The target is a MerR family transcriptional regulator from Listeria grayi, or possibly one domain of it. Its binding site consists of helical surfaces and a short loop, and the binder is a nanobody.

Target sequence: MKEVVTKTGINAYTIRYYEKAGLLRISREENGIRNFSDEEVWQLQQLSYFRQAGVPIKDLKTMFNGEMAEADIIDILYNAKKKITAELEEIQATQKYLDHKIAWHVNKGPEVTAELCGRG

Starting nanobody: EVQLVESGGGLVQPGGSLRLSCAASGFTVSRYPMSWVRQAPGKGLEWVSYITAVRGTTNYADSVKGRFTISRDNSKNTLYLQMNSLRAEDTASYYCARYYPLLRRYNVWGQGTLVTVSS

This is the structural model for those sequences.
Amino acid sequence: MKEVVTKTGINAYTIRYYEKAGLLRISREENGIRNFSDEEVWQLQQLSYFRQAGVPIKDLKTMFNGEMAEADIIDILYNAKKKITAELEEIQATQKYLDHKIAWHVNKGPEVTAELCGRG
Amino acid sequence: EVQLVESGGGLVQPGGSLRLSCAASGFTVSRYPMSWVRQAPGKGLEWVSYITAVRGTTNYADSVKGRFTISRDNSKNTLYLQMNSLRAEDTASYYCARYYPLLRRYNVWGQGTLVTVSS
């Protein structure tokens, strides 16, 4: 477990959650201790990225059980990318507005303040 | 139930041509990546060709490029392999298989059809 957390940056609580939810199947030693294969680590990383992209848990279960047509997976990914792109544009617009507000406050002088009080 | 059934194998002379068919049932062939994989007698599996889901982009092993063509007919839910300029080293059992890229494995296999290239 600790080695996988270090390698992937995915915390142990999240990994246990994915396994308990049926999203990920991890190999076990005879003593019941988890033994992550390279393939399982790779699948864990993909699962984490889809999660970050906002793919619903229900879709993730079908995808990672091998029960979803590739055409449907492609559609889900395009829709997730479209949503993330829209969010990025909103964040960039907010950043641009903050640049404007910073410039306005940095350049504000007493003469400007007096004029604005008279006009609202 | 999900099933793949290959047909069209047989005995053919070097330089000859053969078309293999793979009839799919229980799923739509264009919605999954599909491959042809072959196994020569006493040898391991060798990937031959694939066609991608939806767009149908194709790719081939170097050993068959320019001689083999993968295609599909969505109205018949069938995958094809056109094999031209056949050589003795093309002798193998040919399997069609459905690939699952997210899990990097084939999750449906046909039973295979034998192609023998001999004088």

Residues are numbered sequentially along each chain, not by an antibody scheme. All structures and changes in binding are computed rather than measured.

The target offers nonpolar side chains, including Phe50, Met63 and Phe64, acidic ones, including Glu39 and Glu70, and a loop from Gly66 to Ala69. Each trial mutates the reference, the best design so far, which is initially the starting nanobody.

The first trial makes p.Tyr32Arg in CDR1, and the predicted interface is far less stable. The tyrosine rests against Ala69 of the target loop, whereas the arginine variant cannot be placed reliably. A flexible, charged chain may be a poor substitute for a flat ring here, and tyrosine stays.

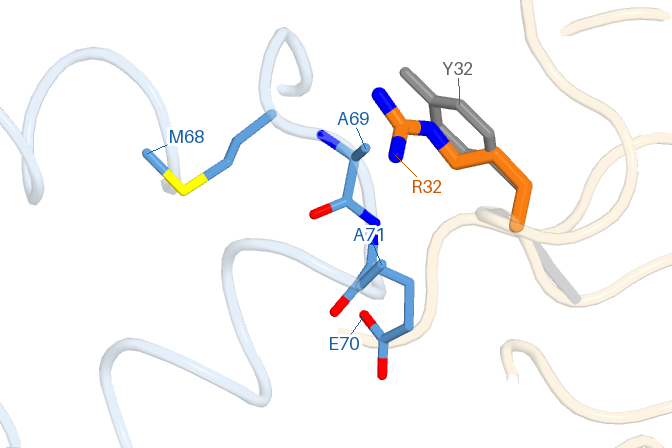
The p.Tyr32Arg variant laid onto the earlier pose, with the old side chain gray, the new one orange and target residues Met68 to Ala71 blue. Each close-up shows one of several predicted models, with close polar atoms joined by dashes; some don't hold up in repeat predictions, and the text doesn't count them.

If the binder undergoes p.Leu102His in CDR3, its complex is expected to form far less readily. Leucine lies against target Phe50, Met63 and Phe64, while its backbone hydrogen bonds to target Gln46. The variant has no dependable pose, but a polar imidazole seems ill suited to such oily neighbors. The mutation is dropped.

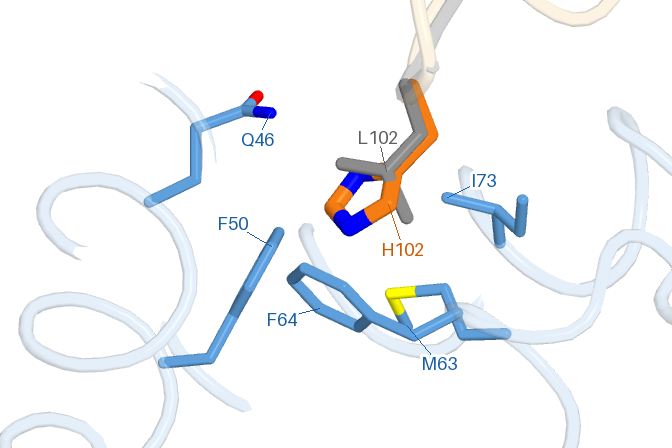
Mutation p.Leu102His among target Gln46, Phe50, Met63 and Phe64.

At the same position, p.Leu102Phe is predicted to weaken binding. How this variant sits on the target is uncertain. Since phenylalanine is also nonpolar, the patch that holds leucine may select for size and shape as well as hydrophobicity. Leucine is retained.

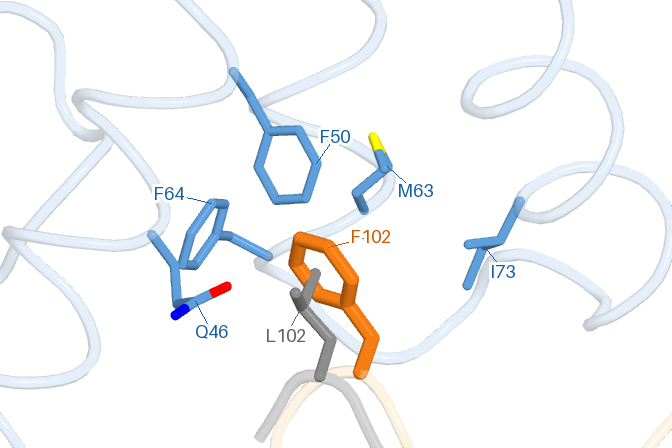
Mutation p.Leu102Phe among target Phe50, Met63, Phe64 and Ile73.

For the adjacent CDR3 mutation p.Pro101Lys, the computed verdict is stabilizing. Both proline and lysine touch target Glu70. Elsewhere, binder Tyr100 gains packing against target Met68 and Ile73, and binder Leu102 against target Gln46, while binder Arg31 and Val54 cease packing against target Ala71. Removing proline's backbone constraint may let CDR3 settle differently, and a positive charge may suit the acidic surroundings, although no salt bridge appears. This variant becomes the reference.

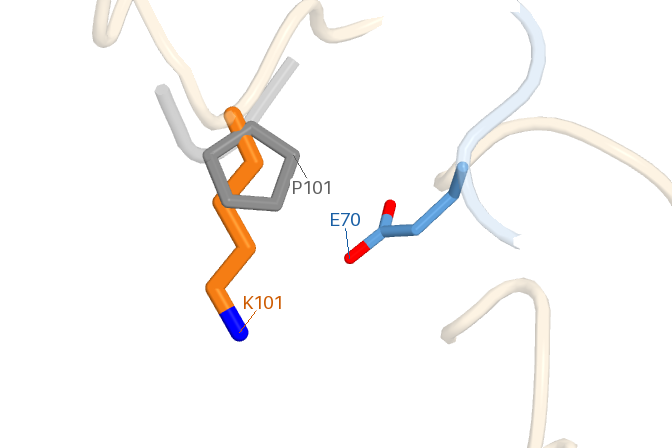
Mutation p.Pro101Lys beside target Glu70.

After p.Leu103Ile in CDR3, the modelled interface is about as stable as before. Either isomer offers a nonpolar surface to target Phe64, which probably explains the tolerance, though binder Leu102 loses its packing against target Gln46. The reference keeps Leu103.

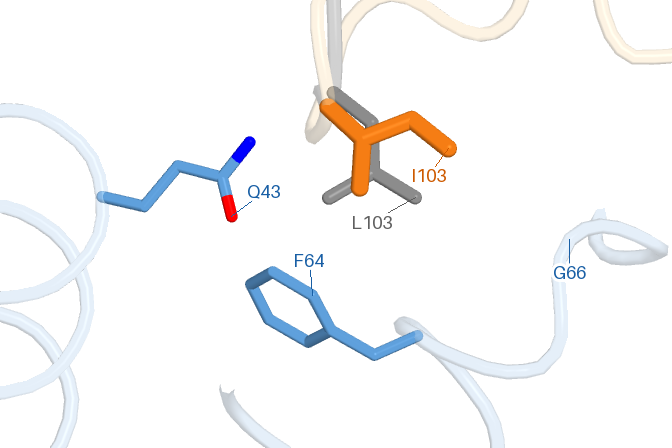
Mutation p.Leu103Ile with target Gln43, Phe64 and Gly66.

With p.Leu102Glu, the complex is expected to form less readily. Glutamate keeps the backbone hydrogen bond to target Gln46 and touches Phe64 and Ile73, but gives up leucine's packing against Gln46, Phe50 and Met63. Binder Leu103 also leaves target Phe64. A new salt bridge from binder Lys101 to target Glu70 apparently cannot repay the cost of putting charge on a nonpolar patch, and the reference stands.

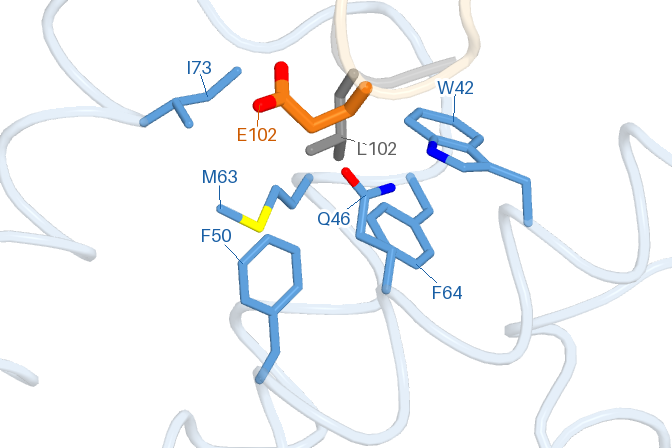
Mutation p.Leu102Glu among target Gln46, Phe50, Met63, Phe64 and Ile73.

In CDR1, p.Pro33Ser leaves predicted binding essentially unchanged. Proline leans on target Glu70, whereas the small serine finds no lasting partner, suggesting that proline's contact contributes little. Serine is not adopted.

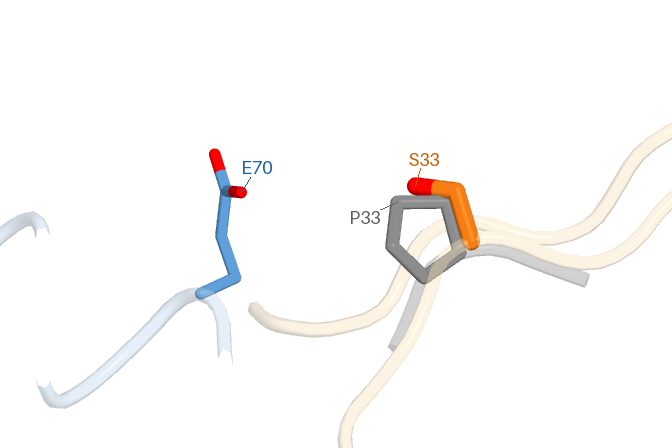
Mutation p.Pro33Ser with target Glu70.

The next trial, p.Tyr32Phe, is computed to stabilize binding. In the current reference, the tyrosine hydrogen bonds to the backbone of target Glu67 and rests on Met68 and Ala69. Phenylalanine, lacking the hydroxyl, loses that bond but lies against all three residues, and the backbone of binder Leu103 gains a hydrogen bond to target Gln43. The ring's fit along the loop therefore seems to matter more than the hydroxyl. Phe32 joins Lys101 in the reference.

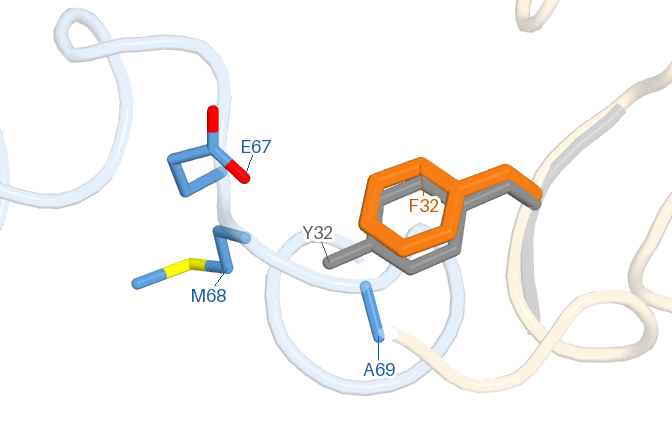
Mutation p.Tyr32Phe beside target Glu67, Met68 and Ala69.

The interface after p.Arg104His, in CDR3, is predicted to be less stable. Histidine preserves the contact with target Trp42 but loses arginine's salt bridge to target Glu39, plausibly because it is shorter and mostly uncharged. Binder Lys101 pairs with target Glu70, while the bond from binder Leu103 to target Gln43 disappears. Arginine stays.

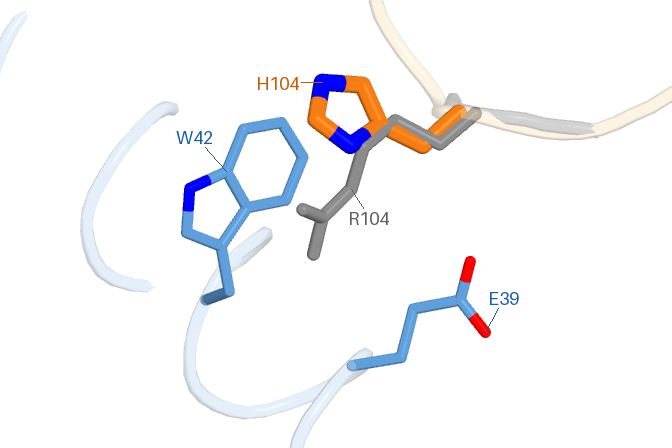
Mutation p.Arg104His with target Glu39 and Trp42.

If the binder undergoes p.Pro33Tyr, its complex is expected to form about as readily. Tyrosine touches target Glu70 as proline does, and binder Leu103 loses its bond to target Gln43. There appears to be room for a large ring but no net reward, so the reference is unchanged.

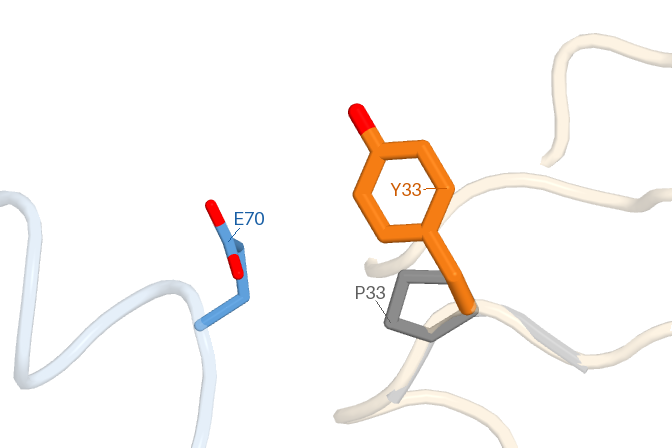
Mutation p.Pro33Tyr beside target Glu70.

At the base of CDR3, p.Arg98Lys weakens predicted binding. In the reference, arginine hydrogen bonds to the backbone of target Gly66 and forms a salt bridge with target Glu67. Lysine manages only the hydrogen bond. The charge is the same, so arginine's longer reach and forked tip probably allow it to serve both partners. It is retained.

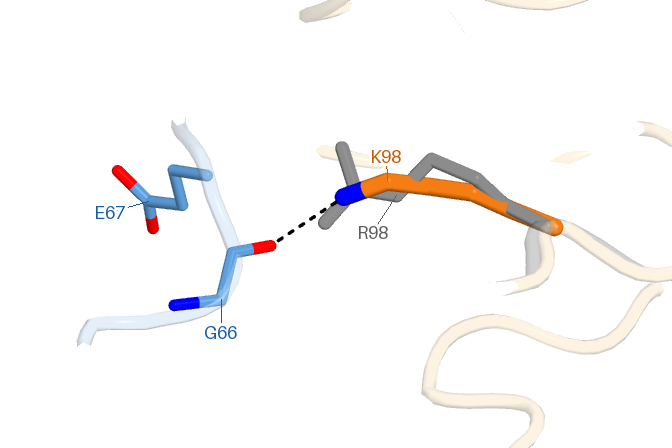
Mutation p.Arg98Lys with target Gly66 and Glu67.

Repeated in the reference carrying Phe32 and Lys101, p.Leu102His is computed to be strongly destabilizing. Leucine nestles against target Gln46, Phe50, Met63 and Phe64, while the histidine variant again has no trustworthy placement. Gains elsewhere apparently cannot offset a polar ring at this patch, and the mutation is discarded.

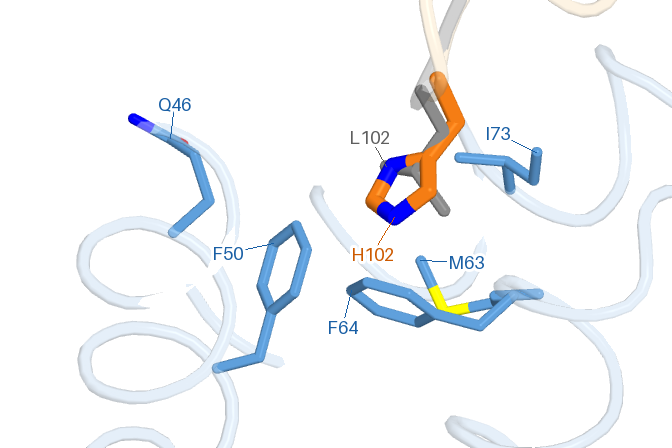
Mutation p.Leu102His with target Gln46, Phe50, Met63 and Phe64.

The mutation p.Leu102Ile leaves modelled binding about the same. Isoleucine keeps target Phe50 and Phe64 and trades packing against Gln46 and Met63 for Ile73, while its backbone bonds to target Gln43 as well as Gln46. An aliphatic side chain of this size thus seems more important than its exact branching. Leucine remains in the reference.

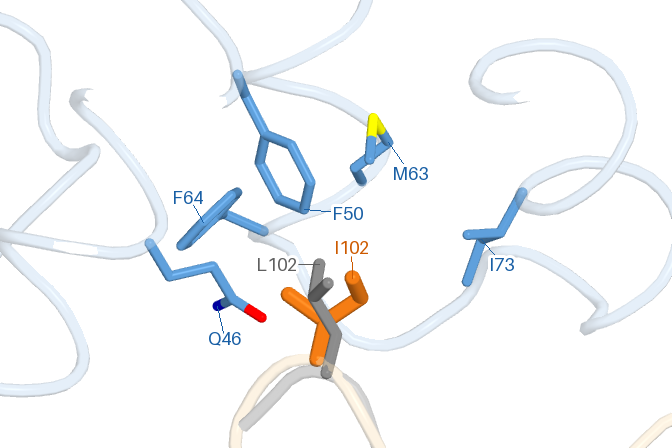
Mutation p.Leu102Ile among target Phe50, Met63, Phe64 and Ile73.

For p.Arg31Tyr in CDR1, the predicted effect is neutral. Arginine's salt bridge to target Asp72 is lost, but the contact with target Ala69 and the hydrogen bond between this residue's backbone and that of target Glu70 survive. Binder Leu102 also reaches target Ile73. The salt bridge appears dispensable, but with no clear gain, Arg31 stays.

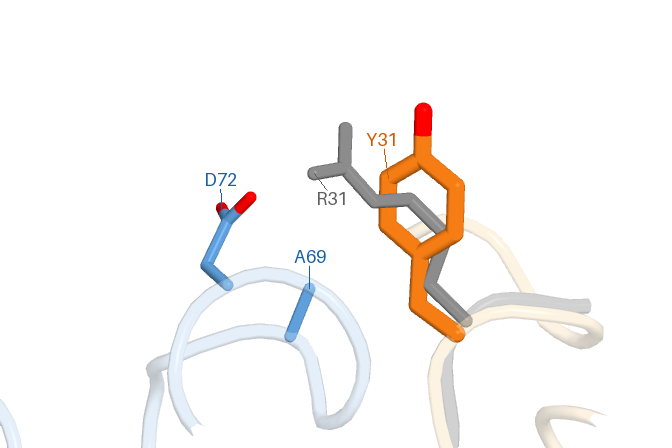
Mutation p.Arg31Tyr with target Ala69 and Asp72.

After p.Phe32Gln, the modelled interface is less stable. Glutamine hydrogen bonds to the backbone of target Met68 but forfeits the ring's packing along Glu67, Met68 and Ala69, and binder Leu103 loses its bond to target Gln43. Together with the arginine result, this suggests that the target loop prefers an aromatic face. Phenylalanine is kept.

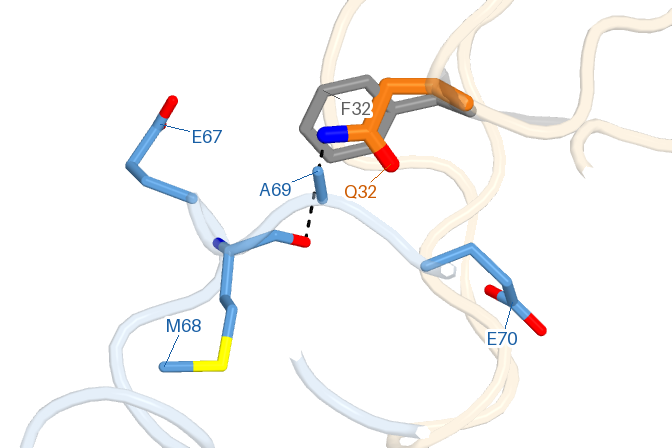
Mutation p.Phe32Gln beside target residues Glu67 to Glu70.

With p.Pro33Asn, the complex is expected to form more readily, and the mutation is carried forward. Asparagine touches target Glu70 just as proline does, so the contacts do not explain the gain. Removing proline is unlikely to be the whole reason, since serine and tyrosine bring no clear benefit.

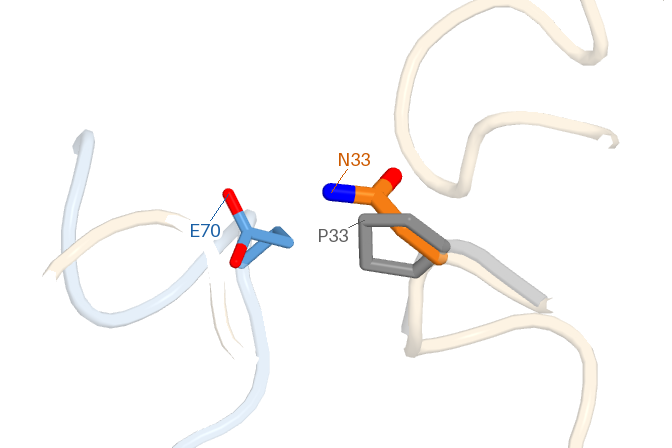
Mutation p.Pro33Asn beside target Glu70.

The best design overall combines p.Tyr32Phe, p.Pro33Asn and p.Pro101Lys. It is predicted to bind far better than the starting nanobody, with moderate confidence in the modelled interface.

Final nanobody: EVQLVESGGGLVQPGGSLRLSCAASGFTVSRFNMSWVRQAPGKGLEWVSYITAVRGTTNYADSVKGRFTISRDNSKNTLYLQMNSLRAEDTASYYCARYYKLLRRYNVWGQGTLVTVSS

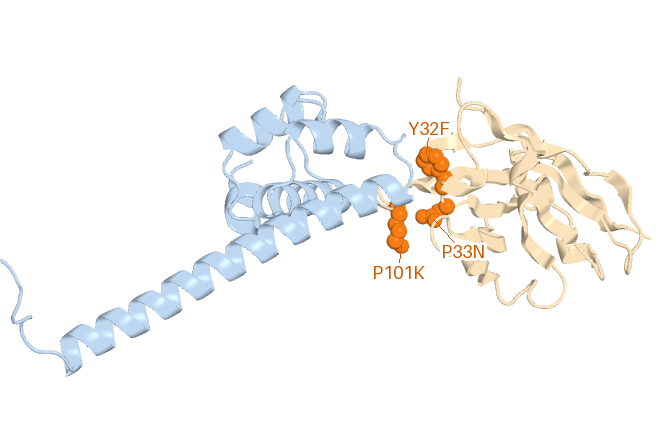
The whole final complex, with the target pale blue, the binder pale orange and the side chains of binder Phe32, Asn33 and Lys101 as orange spheres.

The predictions favor a binder whose CDR3 covers the target's nonpolar patch around Phe50 and Phe64, with leucine or isoleucine at binder positions 102 and 103. They also favor arginine at 98 and 104, paired with target Glu67 and Glu39 respectively. The target loop is best met by phenylalanine at binder position 32, alongside binder Tyr100, which packs there and hydrogen bonds to the target backbone but is untested by mutation. Lysine at 101 and asparagine at 33 are preferred to proline for less certain reasons; Lys101 has no steady target contact in the final model and may act indirectly. Binder position 31 accepts arginine or tyrosine.

The substitutions to avoid in the binder, by these predictions, are histidine, phenylalanine or glutamate at 102, arginine or glutamine in place of the ring at 32, and replacements at 98 or 104 that give up a salt bridge.